Changing a minibinder against a bacterial nucleotidyltransferase

The target is a bacterial nucleotidyltransferase, or possibly one domain of it.

Target sequence: MIQIPQKEIEALCKKWKIDNLSLFGSALRKDFSEKSDVDLLFTFSKKVRYGFFELSKIQMELEKLLGRNVDLVSKKGIEASRNHLRREEILKSARVIYEER

Starting binder sequence: MNYEQKKRIEEYAQAVRVQTRNLKKHRKNPELFPQSPEEVVKDGEDYIEFWKNSGLLTPLLEKPFAELEAALEELKKVLQ

Predicted starting complex, target first:
Amino acid sequence: MIQIPQKEIEALCKKWKIDNLSLFGSALRKDFSEKSDVDLLFTFSKKVRYGFFELSKIQMELEKLLGRNVDLVSKKGIEASRNHLRREEILKSARVIYEER
Amino acid sequence: MNYEQKKRIEEYAQAVRVQTRNLKKHRKNPELFPQSPEEVVKDGEDYIEFWKNSGLLTPLLEKPFAELEAALEELKKVLQ
Repeated sequence: MIQIPQKEIEALCKKWKIDNLSLFGSALRKDFSEKSDVDLLFTFSKKVRYGFFELSKIQMELEKLLGRNVDLVSKKGIEASRNHLRREEILKSARVIYEER
Repeated sequence: MNYEQKKRIEEYAQAVRVQTRNLKKHRKNPELFPQSPEEVVKDGEDYIEFWKNSGLLTPLLEKPFAELEAALEELKKVLQ
């Protein structure tokens, strides 16, 4: 199980107006290793619209905090995905690590 | 100021490198690409063209700019 630096994650989410950040995929499994990527599901505040530049910066900042490569998946993007099994699997298994409140 | 421009060029180059890594790993996962890789290439080419035509490439910016050009060429190679 990956260790989450909660204070730093909260600061990053507040900085970038991320409403929800959740773990999914291999980070939740027992075969997770020091070299495994971290799969994160996120939602942004409705007040922001980010393109590749901002998302790349967020990805890099998360990689610094977690010490490994990160894959960011938009909840909006996965809900629009035609891959219904992947969509269901991700949305059902995700474990919340930050939620705006 | 030249230091702010240096930082922005460096950050842009790194963002392009992140897109290349994502493309190599996740070609079939469109949810990872808020813009298509082809759009990123076009945006990068426009950004490079702006700088080349600007007259603002001071010696301080030469290395960061060359690294940006190299990053974009790598993305193009992976995209082919």

Every structure and effect described here is a computed prediction, not a measurement.

When you put Q19K into the binder, predicted affinity for the target falls sharply. The binder's Gln19, in its first helix, rests against the target's Phe52 and hydrogen-bonds to its Ser56. With lysine, the complex can't be modelled reliably, perhaps because a positive charge is costly in such a sheltered spot.

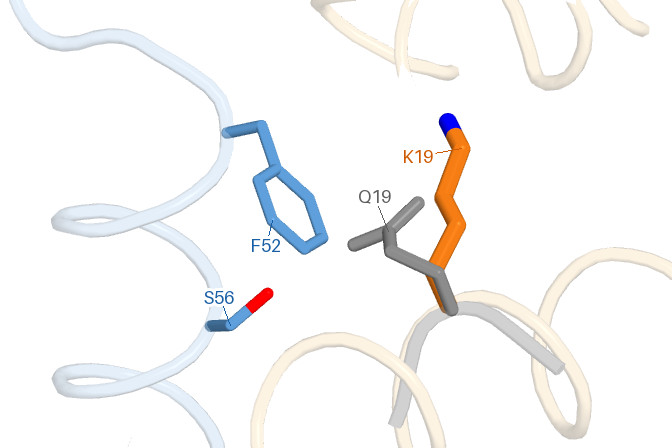
Q19K beside the target's Phe52 and Ser56, with the old side chain gray, the new one orange and target residues blue. Here and below, any dashes link polar atoms that lie close in one sampled model; the text follows the consensus of the predictions, so the two can differ.

If V18N+N29W is introduced, the predicted verdict is severely impaired binding, with no dependable binding position. The binder's Val18 lies against the target's Ser56, Gln59 and Met60, while its loop residue Asn29 only grazes the target's Arg86. Making a greasy contact polar could hurt, and so could adding bulk to the loop.

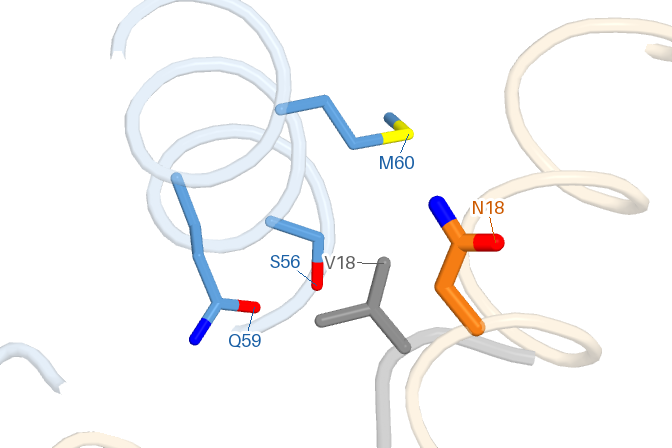
V18N with the target's Ser56, Gln59 and Met60.

Y12R+V18I seems, in the prediction, to diminish affinity. The binder's Tyr12 touches both Phe52 and Phe53 of the target, but arginine keeps only Phe53. Isoleucine at 18 holds on to the target's Gln59 and Met60 and loses Ser56. Either loss could be responsible.

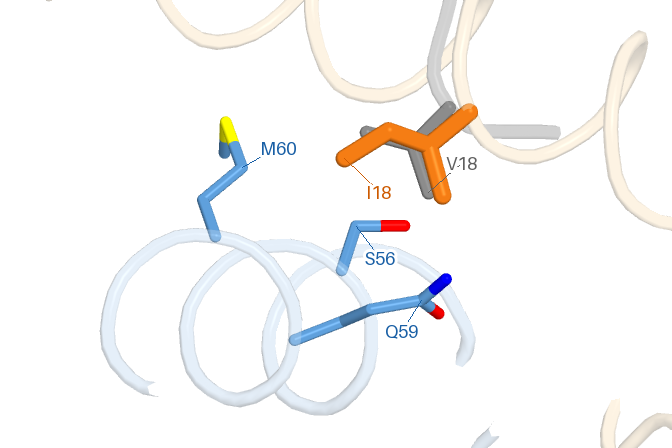
V18I with the target's Ser56, Gln59 and Met60.

The binder with Q19M+L32D should bind more avidly than the starting design. Methionine at 19 gives up the hydrogen bond to the target's Ser56 but touches both Phe52 and Phe53. In the binder's loop, Leu32 simply leaned on the target's Val73. Aspartate keeps that contact and adds a salt bridge to the target's Arg86, while its backbone hydrogen-bonds to that of Ser74.

The binder also shifts, bringing its Asn22 against the target's Phe52 and Ser56 and breaking the salt bridge from its Glu11 to the target's Lys57. Neither change can claim the gain alone, and both carry forward in the best design so far.

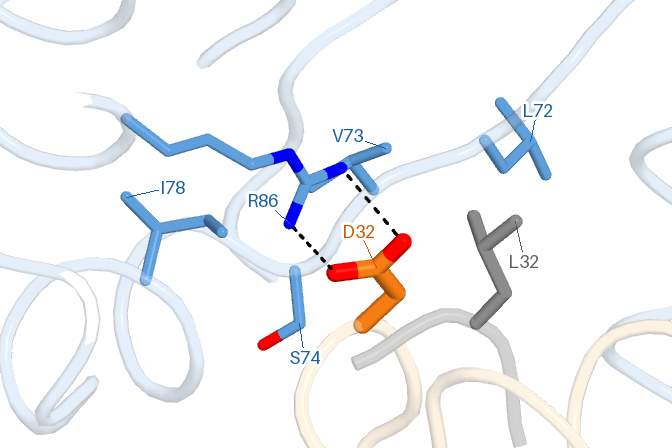
L32D with the target's Val73, Ser74 and Arg86.

If L23G+Q35I were made, binding would be expected to suffer badly. Glycine removes the contact between the binder's Leu23 and the target's Phe52, and may loosen the first helix. The binder's Gln35, in the loop, hydrogen-bonds to the target's backbone at Tyr50 and Gly51. Isoleucine trades those bonds for contact with the target's Leu55, and the binder settles in a different position.

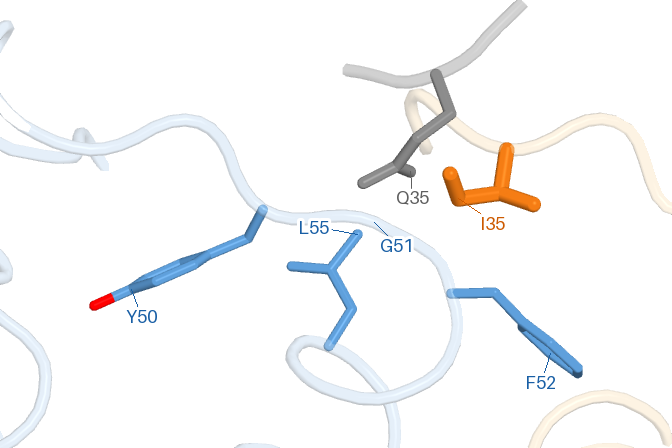
Q35I with the target's Tyr50, Gly51, Phe52 and Leu55.

Put N22G into the binder and predicted affinity plunges, leaving no trustworthy model of the complex. The binder's Asn22 sits against the target's Phe52 and hydrogen-bonds to its Ser56 and Gln59. Glycine has no side chain for either job and is a poor helix former, which probably explains the drop.

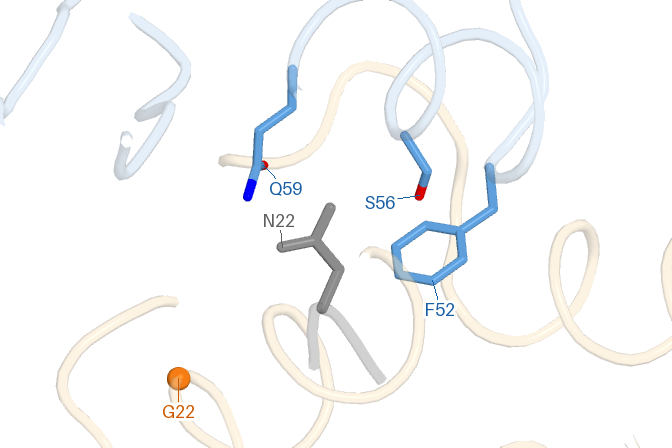
N22G, overlaid on the earlier pose, with the target's Phe52, Ser56 and Gln59.

With N29Y introduced, the computed verdict is a large impairment. The binder's Asn29 has no lasting contact with the target here, and the variant can't be placed reliably, so contacts don't explain the result. A large ring may disturb the loop's shape.

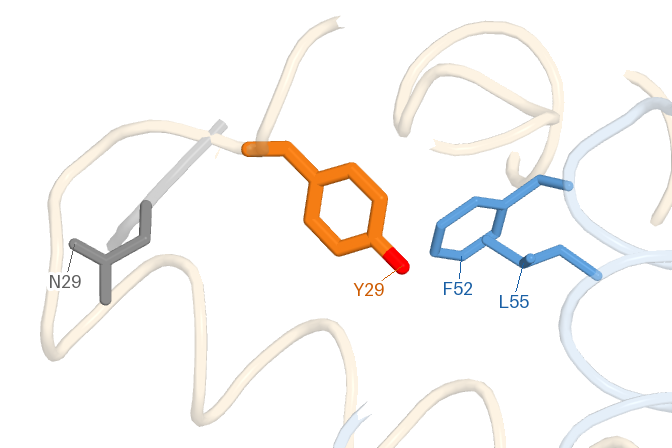
N29Y, overlaid on the earlier pose, with the target's Phe52 and Leu55.

D43A seems to diminish predicted affinity greatly. From the binder's second helix, Asp43 touches the target's Phe52 and hydrogen-bonds to its backbone. Alanine can't make that bond, and the complex becomes uncertain, suggesting that this polar contact helps anchor the design.

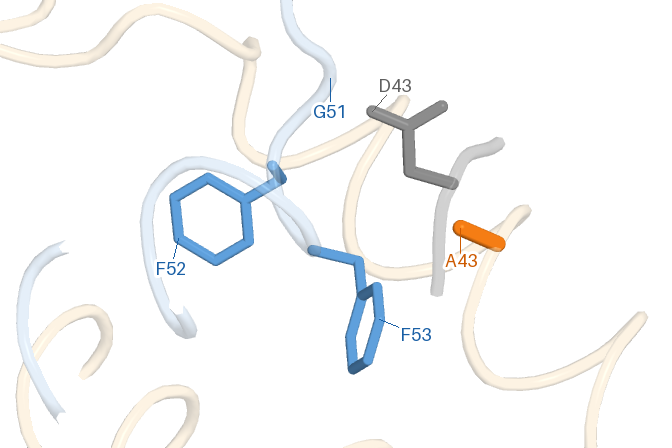
D43A, overlaid on the earlier pose, with the target's Gly51, Phe52 and Phe53.

The binder with Q35F should bind less avidly than the best design so far. Like isoleucine, phenylalanine touches the target's Gly51, Phe52 and Leu55 but loses glutamine's hydrogen bonds to the backbone. The binder's Ala15 also parts from the target's Met60. Extra greasy contact apparently doesn't repay the lost bonds.

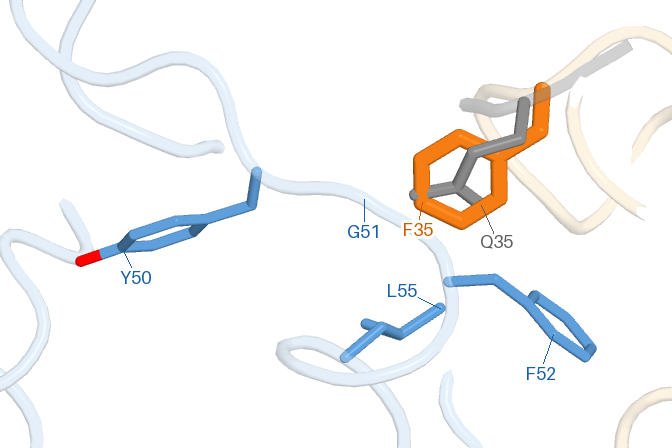
Q35F with the target's Tyr50, Gly51, Phe52 and Leu55.

If R21S+Y47F were made, predicted binding would be heavily compromised, with no clear placement on the target. The binder's Arg21 forms a salt bridge with the target's Glu63, which serine can't replace. Its Tyr47, in the second helix, lies against the target's Phe53 and loses only a hydroxyl. The salt bridge is the more obvious suspect, but the two changes aren't tested apart.

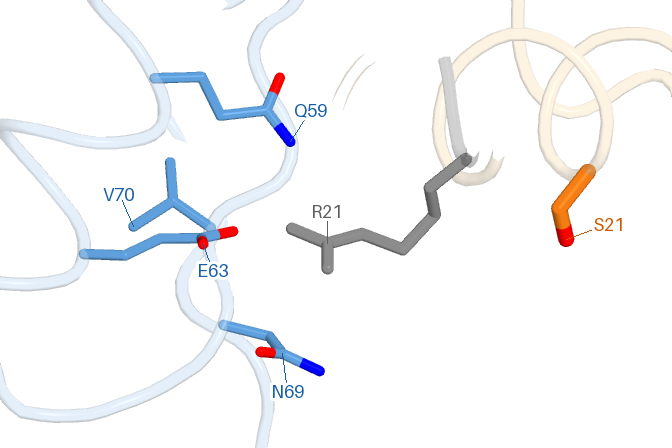
R21S, overlaid on the earlier pose, with the target's Gln59 and Glu63.

When you put M19F+D32F into the binder, modelled affinity drops steeply. Phenylalanine at 19 keeps the target's Phe52 and makes a backbone hydrogen bond with Ser56, but loses Phe53. Phenylalanine at 32 lies against the target's Val73, Ile78 and Arg86, without the salt bridge or the backbone bond to Ser74. Those polar links may be worth more than added packing, though either change could be at fault.

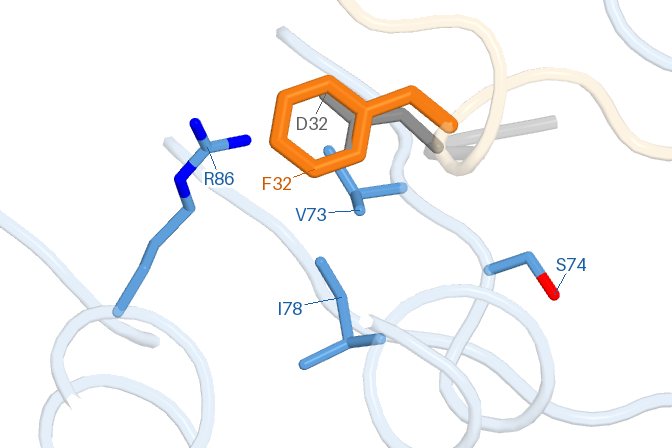
D32F with the target's Val73, Ser74, Ile78 and Arg86.

If A15Y is introduced, the predicted verdict is improved binding. In the best design so far, the binder's Ala15 touches only the target's Met60. Tyrosine reaches from the first helix across the target's Ser56, Lys57 and Met60, and hydrogen-bonds to the backbone of Phe53. It seems to fill room that alanine left empty, with a ring for packing and a polar tip for bonding. Tyr15 carries forward.

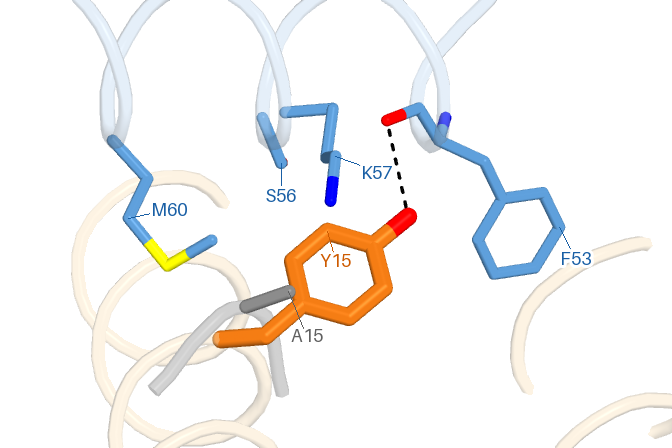
A15Y with the target's Phe53, Ser56, Lys57 and Met60.

N29Y, now alongside Tyr15, seems to cut predicted affinity drastically. The binder's Asn29 just brushes the target's Arg86, and tyrosine finds no lasting partner. The whole binder shifts, and its Tyr15 loses the target's Ser56 and the bond to Phe53. Any harm from the ring looks indirect, perhaps acting through the loop's shape.

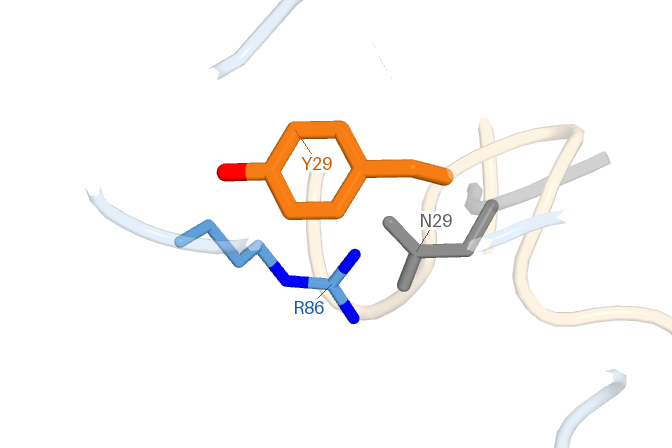
N29Y with the target's Arg86.

The binder with M19Q should bind more avidly than the best design so far. The restored glutamine touches only the target's Phe53, whereas methionine also touched Phe52, so the local contacts don't explain the gain. It may come from the loop, where the binder's Pro34 regains the target's Ser74 and its Gln35 swaps a bond to the backbone of Phe52 for bonds to Tyr50 and Gly51. Gln19 carries forward, and its return suggests that Asp32 was the useful half of Q19M+L32D.

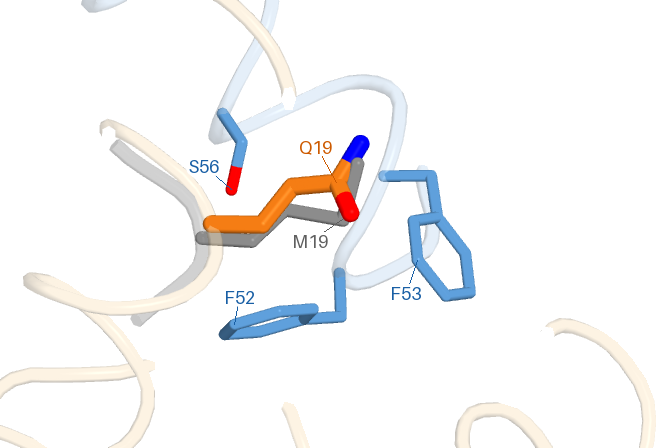
M19Q with the target's Phe52, Phe53 and Ser56.

If Q35E were made, binding would probably be severely compromised, and the model finds no convincing complex. Glutamate is nearly the same shape as the binder's Gln35, but it is charged and can't donate hydrogen bonds. That likely spoils the pairing with the target's backbone at Tyr50 and Gly51.

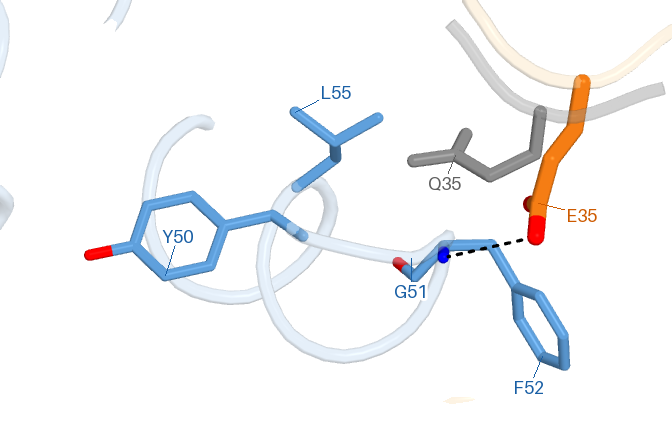
Q35E with the target's Tyr50, Gly51, Phe52 and Leu55.

Put E45S into the binder and computed affinity falls a long way, with no reliable complex. The binder's Glu45 makes no persistent contact with the target, so the interface offers no explanation. Serine might weaken the second helix, where this residue sits.

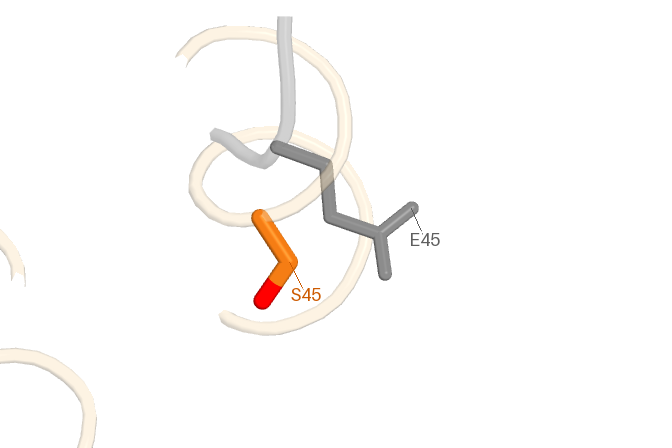
E45S, with no target residue close enough to draw.

With E4G+Q35E introduced, the predicted verdict is again a major impairment and an unresolved complex. The binder's Glu4, near the start of the first helix, has no regular target partner. Q35E, which removes the amide that bonds to the target's backbone, is very damaging alone, so this design says little about the glycine.

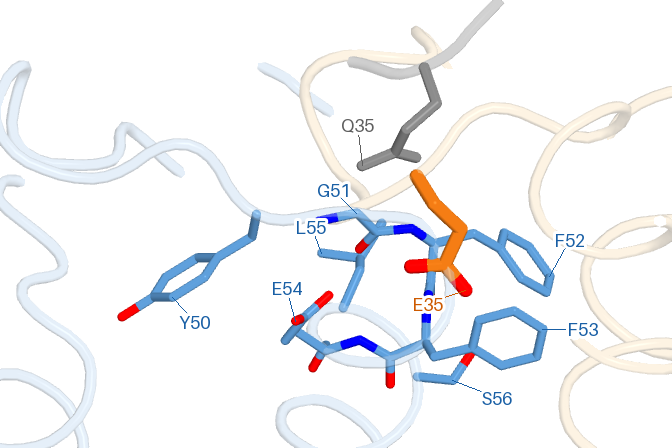
Q35E, overlaid on the earlier pose, with the target's Tyr50, Gly51 and Phe52.

K25H+N29Y seems to diminish modelled affinity severely, leaving the binder's position in doubt. The binder's Lys25 forms a salt bridge with the target's Asp71 and hydrogen-bonds to the backbone of Val70. Histidine is shorter and mostly uncharged, so it is an unlikely substitute. But N29Y is harmful by itself, which hides whatever the histidine costs.

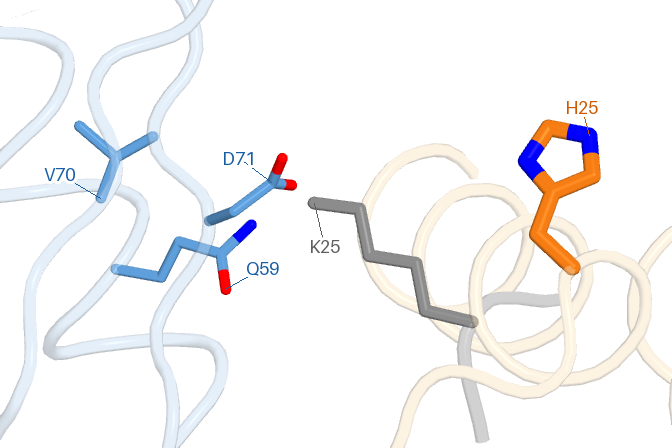
K25H, overlaid on the earlier pose, with the target's Gln59, Val70 and Asp71.

The binder with V18A should bind far less avidly than the best design so far. The binder's Val18 fits against the target's Ser56, Gln59 and Met60, whereas alanine only skims Gln59, Val70 and Asp71 in a shifted complex. The binder's Tyr15 loses the target's Lys57, Met60 and the bond to Phe53. Valine's size and greasiness probably help seat the helix, consistent with the weaker predictions for the designs carrying asparagine or isoleucine here.

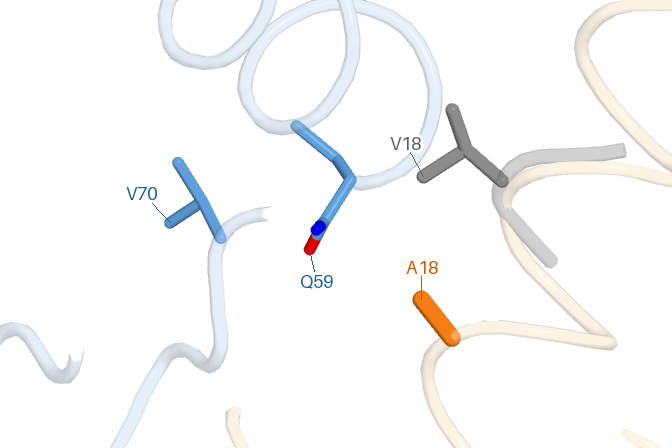
V18A, with the old binder overlaid on the new pose, beside the target's Gln59 and Val70.

The best design overall is the starting binder with A15Y+L32D. It has a confidently modelled interface and is predicted to bind far better than the start.

Final binder sequence: MNYEQKKRIEEYAQYVRVQTRNLKKHRKNPEDFPQSPEEVVKDGEDYIEFWKNSGLLTPLLEKPFAELEAALEELKKVLQ

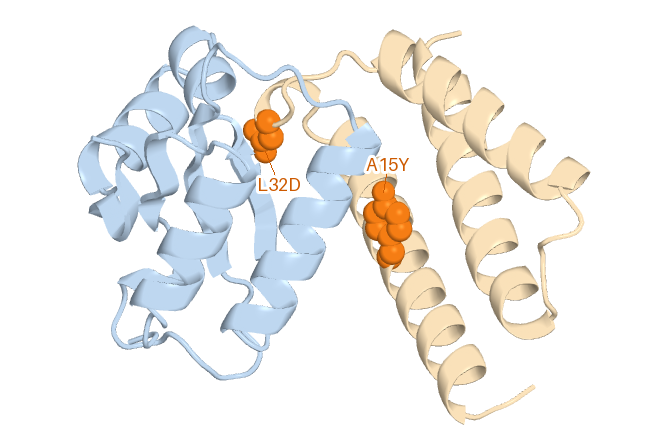
The final complex, with the target pale blue, the binder pale orange and the side chains that differ from the start as orange spheres.

The predictions favor a binder whose first helix fits closely along the target's surface from Phe52 to Met60. That means tyrosine at binder position 15 for packing and a backbone bond, a compact valine at 18, a neutral glutamine at 19, and asparagine at 22 to bond with the target's Ser56 and Gln59. The binder's Leu23, Val40 and Tyr47 help cover the target's Phe52 and Phe53.

Around that core, they favor matched polar partners. Binder position 35 wants a glutamine amide for the target's backbone at Tyr50 and Gly51, and 32 appears to want an aspartate facing the target's Arg86. The binder's Arg21 and Lys25 complement the target's Glu63 and Asp71, though neither is tested alone.

The predictions argue against lysine at binder position 19, large rings at 29, greasy or acidic replacements at 35, and shrinking 18 or 22. Asp43 and Glu45 in the binder's second helix also look worth keeping, even though neither has a steady target contact in the final model.